The target is the HTH-type transcriptional repressor NicR, from Pseudomonadota.

Target sequence: MAQLGARPGFLIRRLHQIHVALFAEECGVFGITPVQYSIMCVAQARPGLDQSELTQEVGVDRATLANVLARLEKRALVRRERTTRDRRLKRVYLTETGAALLEEMAEPARRAHARTIAALTGGDRDAFLDALTRLVIAGNEYGRAPMRIG

Starting binder sequence: SKEEFEKLIDEVLKELKKLLEKYGGKNEKETEKVLKEIKEILKEVKEVKSEEELEEIFFEIMRVLGKFGYNSKKLFKSIATYLYDAFYDRFQ

Backbone model:
Amino acid sequence: MAQLGARPGFLIRRLHQIHVALFAEECGVFGITPVQYSIMCVAQARPGLDQSELTQEVGVDRATLANVLARLEKRALVRRERTTRDRRLKRVYLTETGAALLEEMAEPARRAHARTIAALTGGDRDAFLDALTRLVIAGNEYGRAPMRIG
Amino acid sequence: SKEEFEKLIDEVLKELKKLLEKYGGKNEKETEKVLKEIKEILKEVKEVKSEEELEEIFFEIMRVLGKFGYNSKKLFKSIATYLYDAFYDRFQ
Repeated sequence: MAQLGARPGFLIRRLHQIHVALFAEECGVFGITPVQYSIMCVAQARPGLDQSELTQEVGVDRATLANVLARLEKRALVRRERTTRDRRLKRVYLTETGAALLEEMAEPARRAHARTIAALTGGDRDAFLDALTRLVIAGNEYGRAPMRIG
Repeated sequence: SKEEFEKLIDEVLKELKKLLEKYGGKNEKETEKVLKEIKEILKEVKEVKSEEELEEIFFEIMRVLGKFGYNSKKLFKSIATYLYDAFYDRFQ
């Protein structure tokens, strides 16, 4: 039997691929990726974050976030406003169209996430999510956009 | 290379056409219209620098398909799976 299937890196990659396929199945009609969905959710919960703060919230590098935001803005799902004091600093807000789309996506997105881990039940599911969270926190410095502590 | 990339795009469009025929049932003129738009989107793959940006291209393709009436859940799952496999090595 191939030993590849037991390696954490291989398993993590395969699970991510499975999640993307499930997200595509449930949410593909909206044309919003899991990362775009996360960005929109953060923008709804914490309006007015700038790009640096958003990279720390969603864990993608600054160049990638800038490109992702540009696509969301082109679809009028988010808007960016320059501050009076520093015109290079842009705050990100969800638009009414973006908020309506998030509301429409709420149930399909929930289903995509639930189905990704549906084979785990009860305590196994909770333990898996806890272990995954601990690994992500412990390895934060190796992420492309490590979160700031404090 | 440019030639390898163009061949890949042609192969991807050929497979997408098969998936559209399997799940869509639209007439040939509508299929060709949407594939033409998808071809332009796929050219953007050359410029992406991250897996997140690649996924945006995949989901933009699904959005365009939905506008043309191709919105089966099984179609979107199949497209995501195929496109990920087709372009995965560019980010490894």

Nothing here is measured: every structure and outcome comes from a prediction model.

## Round 1: S50W

Q: What is the predicted effect of S50W on the binder's affinity for the target?

A: Predicted affinity decreases. Ser50, in a binder loop, brushes the target's Thr64 and Arg144. Tryptophan brushes Asp61 and Thr64 instead, so its bulk apparently buys no firm packing. The starting design remains the reference, the best design so far.

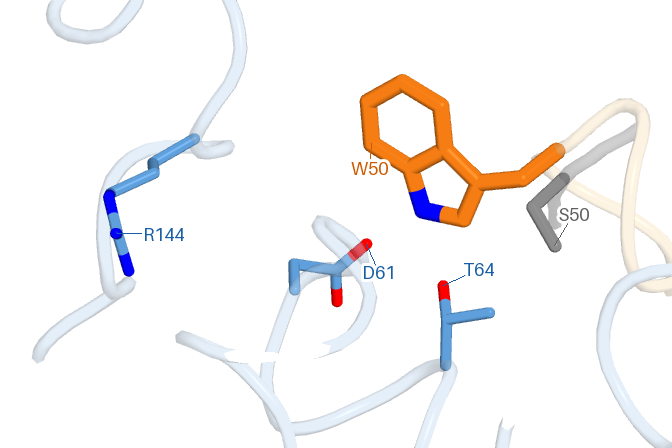
S50W near the target's Asp61, Thr64 and Arg144, with the old side chain gray, the new one orange and target residues blue. The close-ups each come from a single predicted structure, whose polar contacts are dashed; the description keeps to bonds found in a majority of the models.

## Round 2: A80Q

Q: How would modelled binding shift if the binder took on A80Q?

A: It would likely weaken a great deal. Ala80, in the binder's fourth helix, lies lightly against the target's Ala21 and Ala24. Glutamine grazes Gln17, Val20 and Ala21, and the pose shifts. The binder's Phe58 gains packing on target Ala24, but its Glu56 stops packing on target Gln36, and its Lys73 loses a salt bridge to target Glu26. There is probably too little room for glutamine, and Ala80 stays.

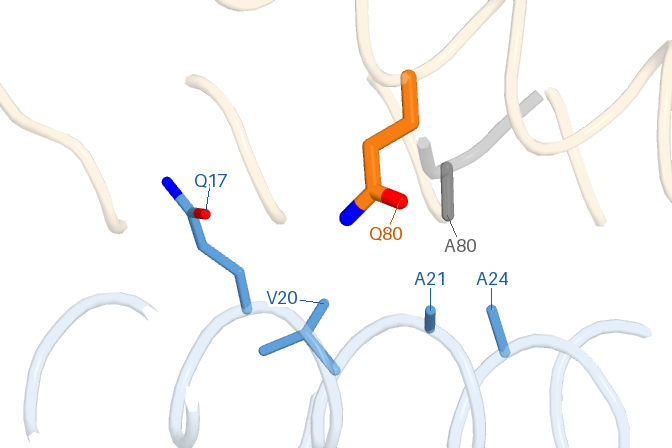
A80Q with the target's Gln17, Val20, Ala21 and Ala24.

## Round 3: Y88W

Q: Does Y88W improve predicted recognition of the target?

A: No; predicted recognition is about the same. Tyr88, in the binder's fourth helix, packs against the target's Arg13 and hydrogen-bonds to it, whereas tryptophan only skims it. That contact seems to contribute little. The reference is unchanged.

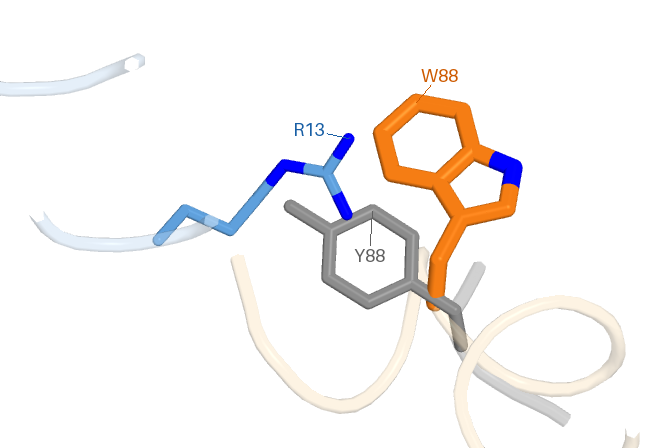
Y88W beside the target's Arg13.

## Round 4: E56A

Q: Weaker or stronger in the model: the binder with E56A?

A: Stronger, as predicted. Glu56, in the binder's third helix, packs against the target's Thr33, Gln36, Val68 and Arg71, with a hydrogen bond to Gln36 and a salt bridge to Arg71. Alanine touches these residues only lightly. Elsewhere, binder Ser50 gains packing and a hydrogen bond with target Thr64, while binder Glu53 loses its hydrogen bond to target Asn67 and binder Phe59 comes off target Pro34.

Enclosing a charged group means stripping away its water, which may cost more here than the polar bonds repay. A small side chain may also let the helix settle better. The E56A design becomes the reference.

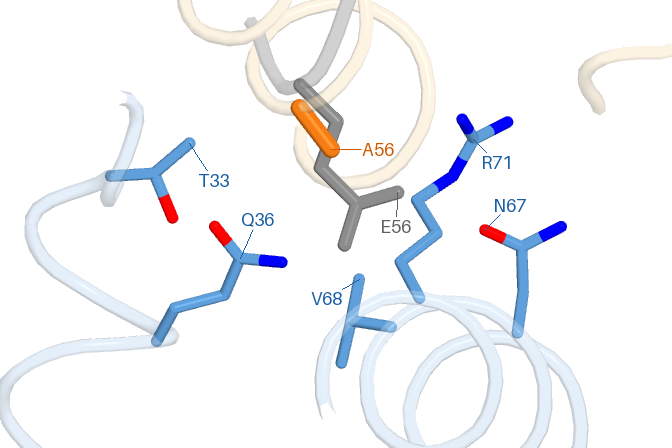
E56A with the target's Thr33, Gln36, Asn67, Val68 and Arg71.

## Round 5: M62L

Q: Can the M62L variant out-bind the reference in the prediction?

A: No, the two are predicted to roughly tie. Methionine and leucine at this spot in the binder's third helix both rest on the target's Ala24 and Gly28. Either nonpolar side chain seems able to cover this patch, and Met62 is retained.

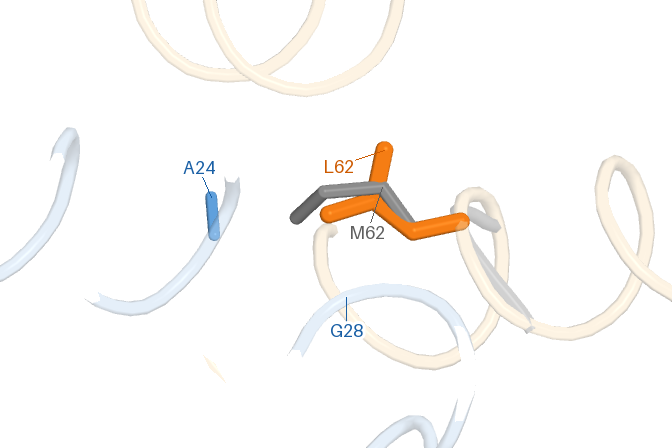
M62L against the target's Ala24 and Gly28.

## Round 6: A56R

Q: What does A56R do to computed affinity?

A: Computed affinity drops sharply. Binder Ala56 sits lightly among the target's Thr33, Gln36, Val68 and Arg71, whereas arginine presses on Arg71, bringing positive charges together. Binder Phe59 regains target Pro34, but binder Ser50 loses its hold on target Thr64, and binder Glu52 comes off target Val35.

Alanine outperforms long side chains of either charge, which suggests that the site prefers something small and neutral, with repulsion an added burden for arginine. Ala56 stays.

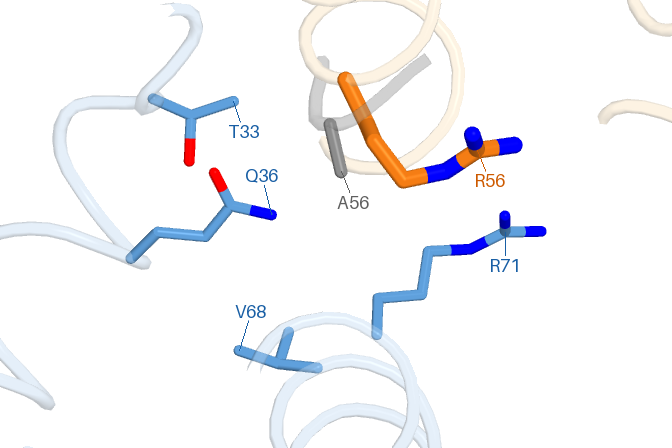
A56R with the target's Thr33, Gln36, Val68 and Arg71.

## Round 7: E53M

Q: How would predicted binding respond to E53M?

A: It would probably not shift. Glu53, in the binder's third helix, lies against the target's Thr64 and Asn67. Methionine keeps those contacts and adds Ala63, while binder Phe59 picks up target Pro34. The charge appears dispensable, but the extra packing brings no clear gain, so the replacement is set aside.

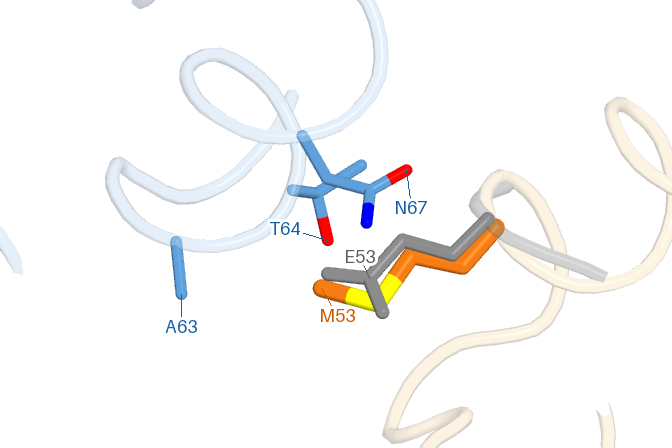
E53M with the target's Ala63, Thr64 and Asn67.

## Round 8: Y84Q

Q: Does Y84Q confer better recognition of the target in the model?

A: Yes, modelled recognition improves. Tyr84, in the binder's fourth helix, packs on the target's His16 and Gln17 in the starting design, but has no lasting target contact in the current reference. Glutamine nestles against Gln17 and Val20 and hydrogen-bonds to the backbone of Gln17. Its slim, flexible side chain probably reaches a partner that the rigid ring cannot. The design carrying E56A and Y84Q becomes the reference.

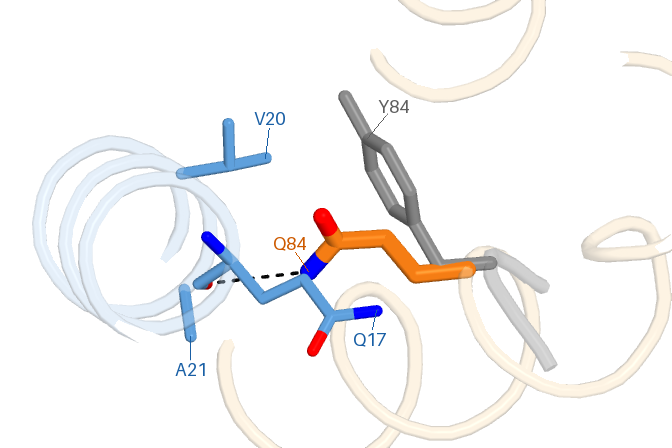
Y84Q with the target's Gln17, Val20 and Ala21.

## Round 9: D85N

Q: Is the binder with D85N predicted to be weaker or stronger?

A: Neither, by the prediction. Although this position adjoins Gln84 in the binder's fourth helix, neither aspartate nor asparagine holds a contact with the target. Removing the charge seems to matter little, and Asp85 remains.

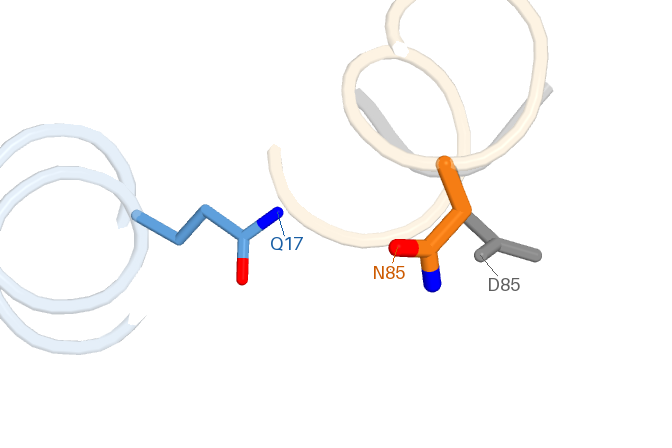
D85N near the target's Gln17.

## Round 10: M62L

Q: With Gln84 now in the binder, can the M62L variant out-bind the reference in the model?

A: No, it again comes to a predicted tie. Leucine covers the target's Ala24 and Gly28 just as methionine does, which supports the idea that either nonpolar shape serves. The reference keeps Met62.

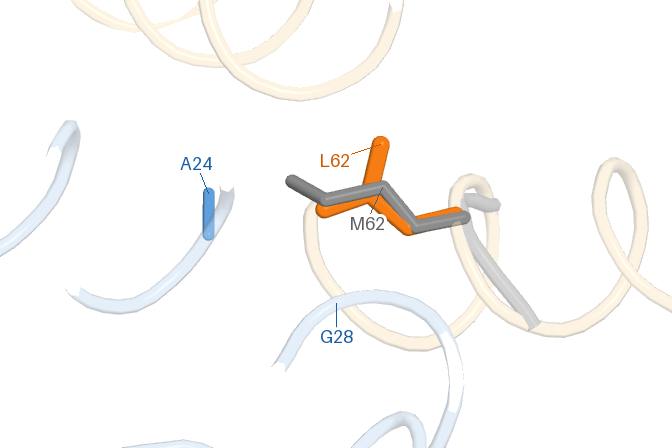
M62L with the target's Ala24 and Gly28.

## Round 11: K49N

Q: What effect on affinity is expected from K49N?

A: There is no discernible effect on predicted affinity. Lys49 lies in the binder loop before the third helix, and neither it nor asparagine consistently engages the target. The lost positive charge apparently has no role in binding, and the reference stands.

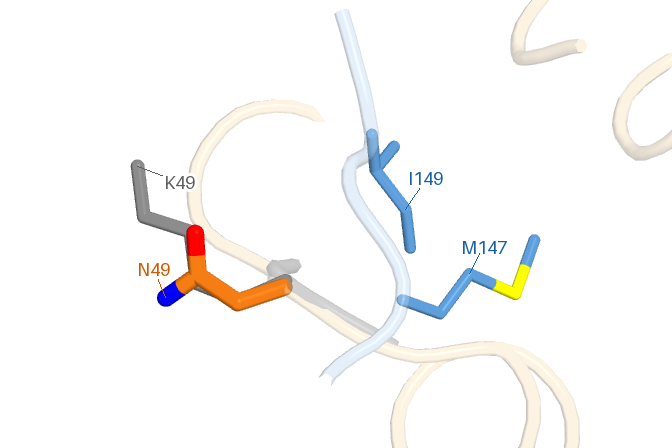
K49N with the target's Met147 and Ile149.

## Round 12: F76I

Q: How would computed binding change if the binder took on F76I?

A: It would likely be much weaker. Phe76, in the binder's fourth helix, lies on the target's Gly28 and Val29. Isoleucine gives up both and packs on Ala24. Binder Phe59 gains target Val20, but binder Ala56 loses contact with target Arg71, as does binder Lys77 with target Glu25.

Glycine has no side chain, so it leaves an open surface that a broad ring can cover. The shorter, branched isoleucine probably cannot, despite being hydrophobic too. Phe76 is kept.

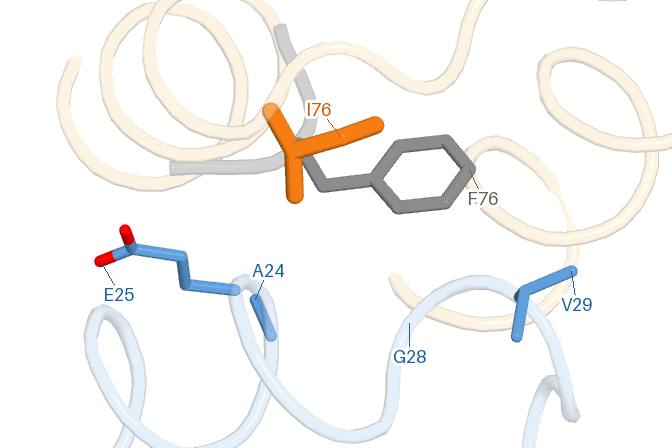
F76I with the target's Ala24, Glu25, Gly28 and Val29.

## Round 13: E53M

Q: Does E53M improve predicted recognition now that the binder carries Gln84?

A: No; recognition is essentially unaffected in the model. Methionine again adds the target's Ala63 to glutamate's contacts with Thr64 and Asn67, though this time binder Ser50 stops packing on Thr64. The position seems tolerant of both side chains, and Glu53 stays.

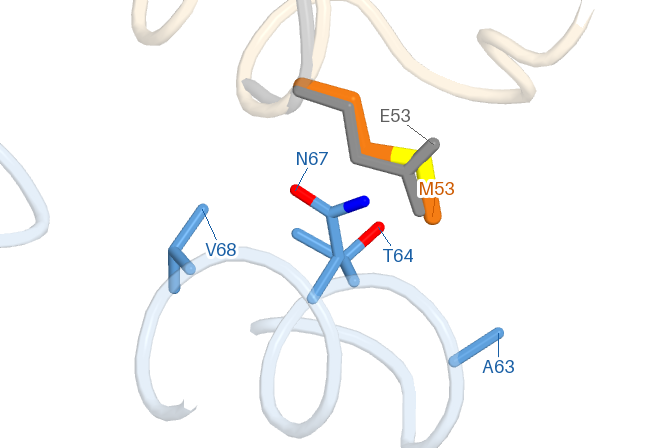
E53M with the target's Ala63, Thr64, Asn67 and Val68.

## Round 14: E4K

Q: Weaker or stronger, as modelled: the binder with E4K?

A: Neither; modelled binding holds about level. Position 4 is in the binder's first helix, away from the target, and neither side chain makes contact. That distance likely explains why even a charge reversal goes unnoticed. The replacement is not carried forward.

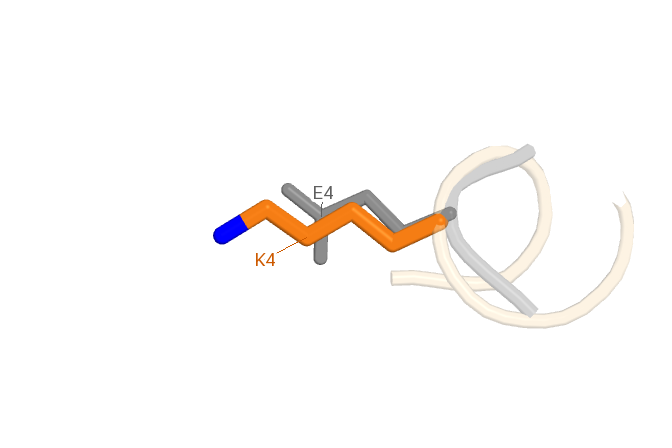
E4K, with no target residue close enough to be drawn.

## Round 15: N71V

Q: Is the N71V variant expected to out-bind the reference?

A: No, the prediction is roughly a tie. The binder's Asn71, in the loop before the fourth helix, has no persistent target contact. Valine just reaches the target's Val29, probably too glancing a hydrophobic touch to help. Asn71 remains.

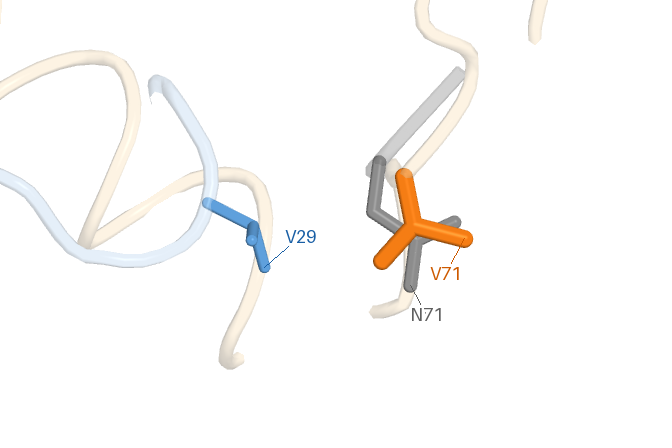
N71V near the target's Val29.

## Round 16: I57V

Q: What effect does I57V have on modelled affinity?

A: Modelled affinity shows no discernible change. Ile57, in the binder's third helix, only grazes the target's Arg71, and so does valine. The trimmed methyl group seems to do little for the interface, and the reference keeps Ile57.

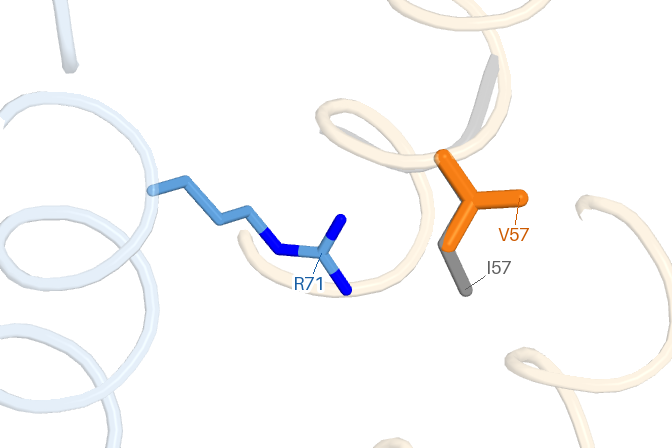
I57V beside the target's Arg71.

## Round 17: R63D

Q: How would predicted binding shift with R63D?

A: It would likely weaken. Arg63, in the binder's third helix, packs on the target's Gly31 and Arg75, despite sharing a positive charge with the latter. Aspartate forms a salt bridge with Arg75 but gives up that packing. Elsewhere, binder Glu60 gains contact with target Arg71 as binder Ala56 loses it, and binder Tyr88 hydrogen-bonds to target Arg13.

The long side chain's coverage may be worth more than a matched charge, especially if water screens the repulsion. Arg63 stays.

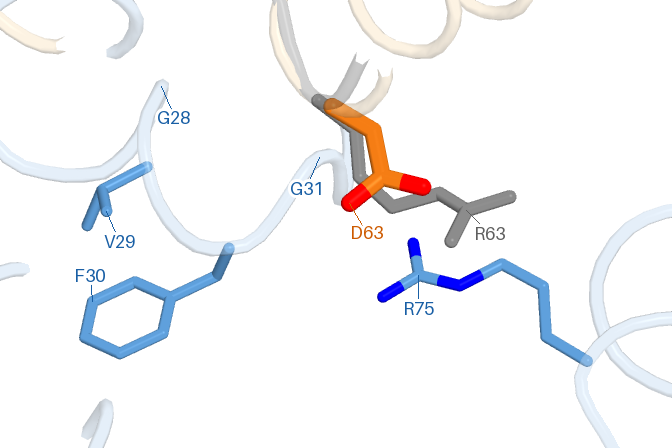
R63D with the target's Gly28, Val29, Phe30, Gly31 and Arg75.

## What this target wants

Q: Which design comes out best overall, and what do the predictions favor?

A: The best design carries E56A and Y84Q. It is predicted to bind far better than the starting design, and its interface is modelled with confidence.

Final binder sequence: SKEEFEKLIDEVLKELKKLLEKYGGKNEKETEKVLKEIKEILKEVKEVKSEEELEAIFFEIMRVLGKFGYNSKKLFKSIATYLQDAFYDRFQ

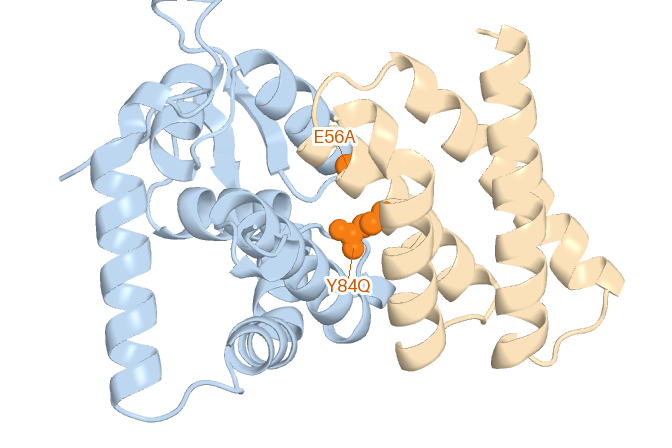
The whole final complex, with the target pale blue, the binder pale orange and the side chains that differ from the start as orange spheres.

The predictions favor an interface carried by the binder's third and fourth helices, with broad nonpolar side chains over the target surface around Ala24 and Gly28. Binder Phe76 covers target Gly28 and Val29, and position 62 takes methionine or leucine. Binder Phe59, never itself replaced, spans target Phe23, Ala24, Gly28, Gly31, Ile32 and Thr33.

Around this patch, they favor small residues at binder positions 56 and 80, glutamine at 84 to reach the backbone of target Gln17, serine at 50 against target Thr64, and a long arginine at 63 over target Gly31 and Arg75. Other polar links persist but go untested: binder Glu44, Glu52 and Lys73 form salt bridges with target Arg71, Arg144 and Glu26, respectively, and binder Glu51 and Glu55 hydrogen-bond to target His16.

The predictions argue against extra bulk at binder positions 50 and 80, long charged residues at 56, and trading the ring at 76 for isoleucine. They also caution against choosing a residue for its salt bridge alone, since at both 56 and 63 the side chain that pairs with a target arginine is not the one favored.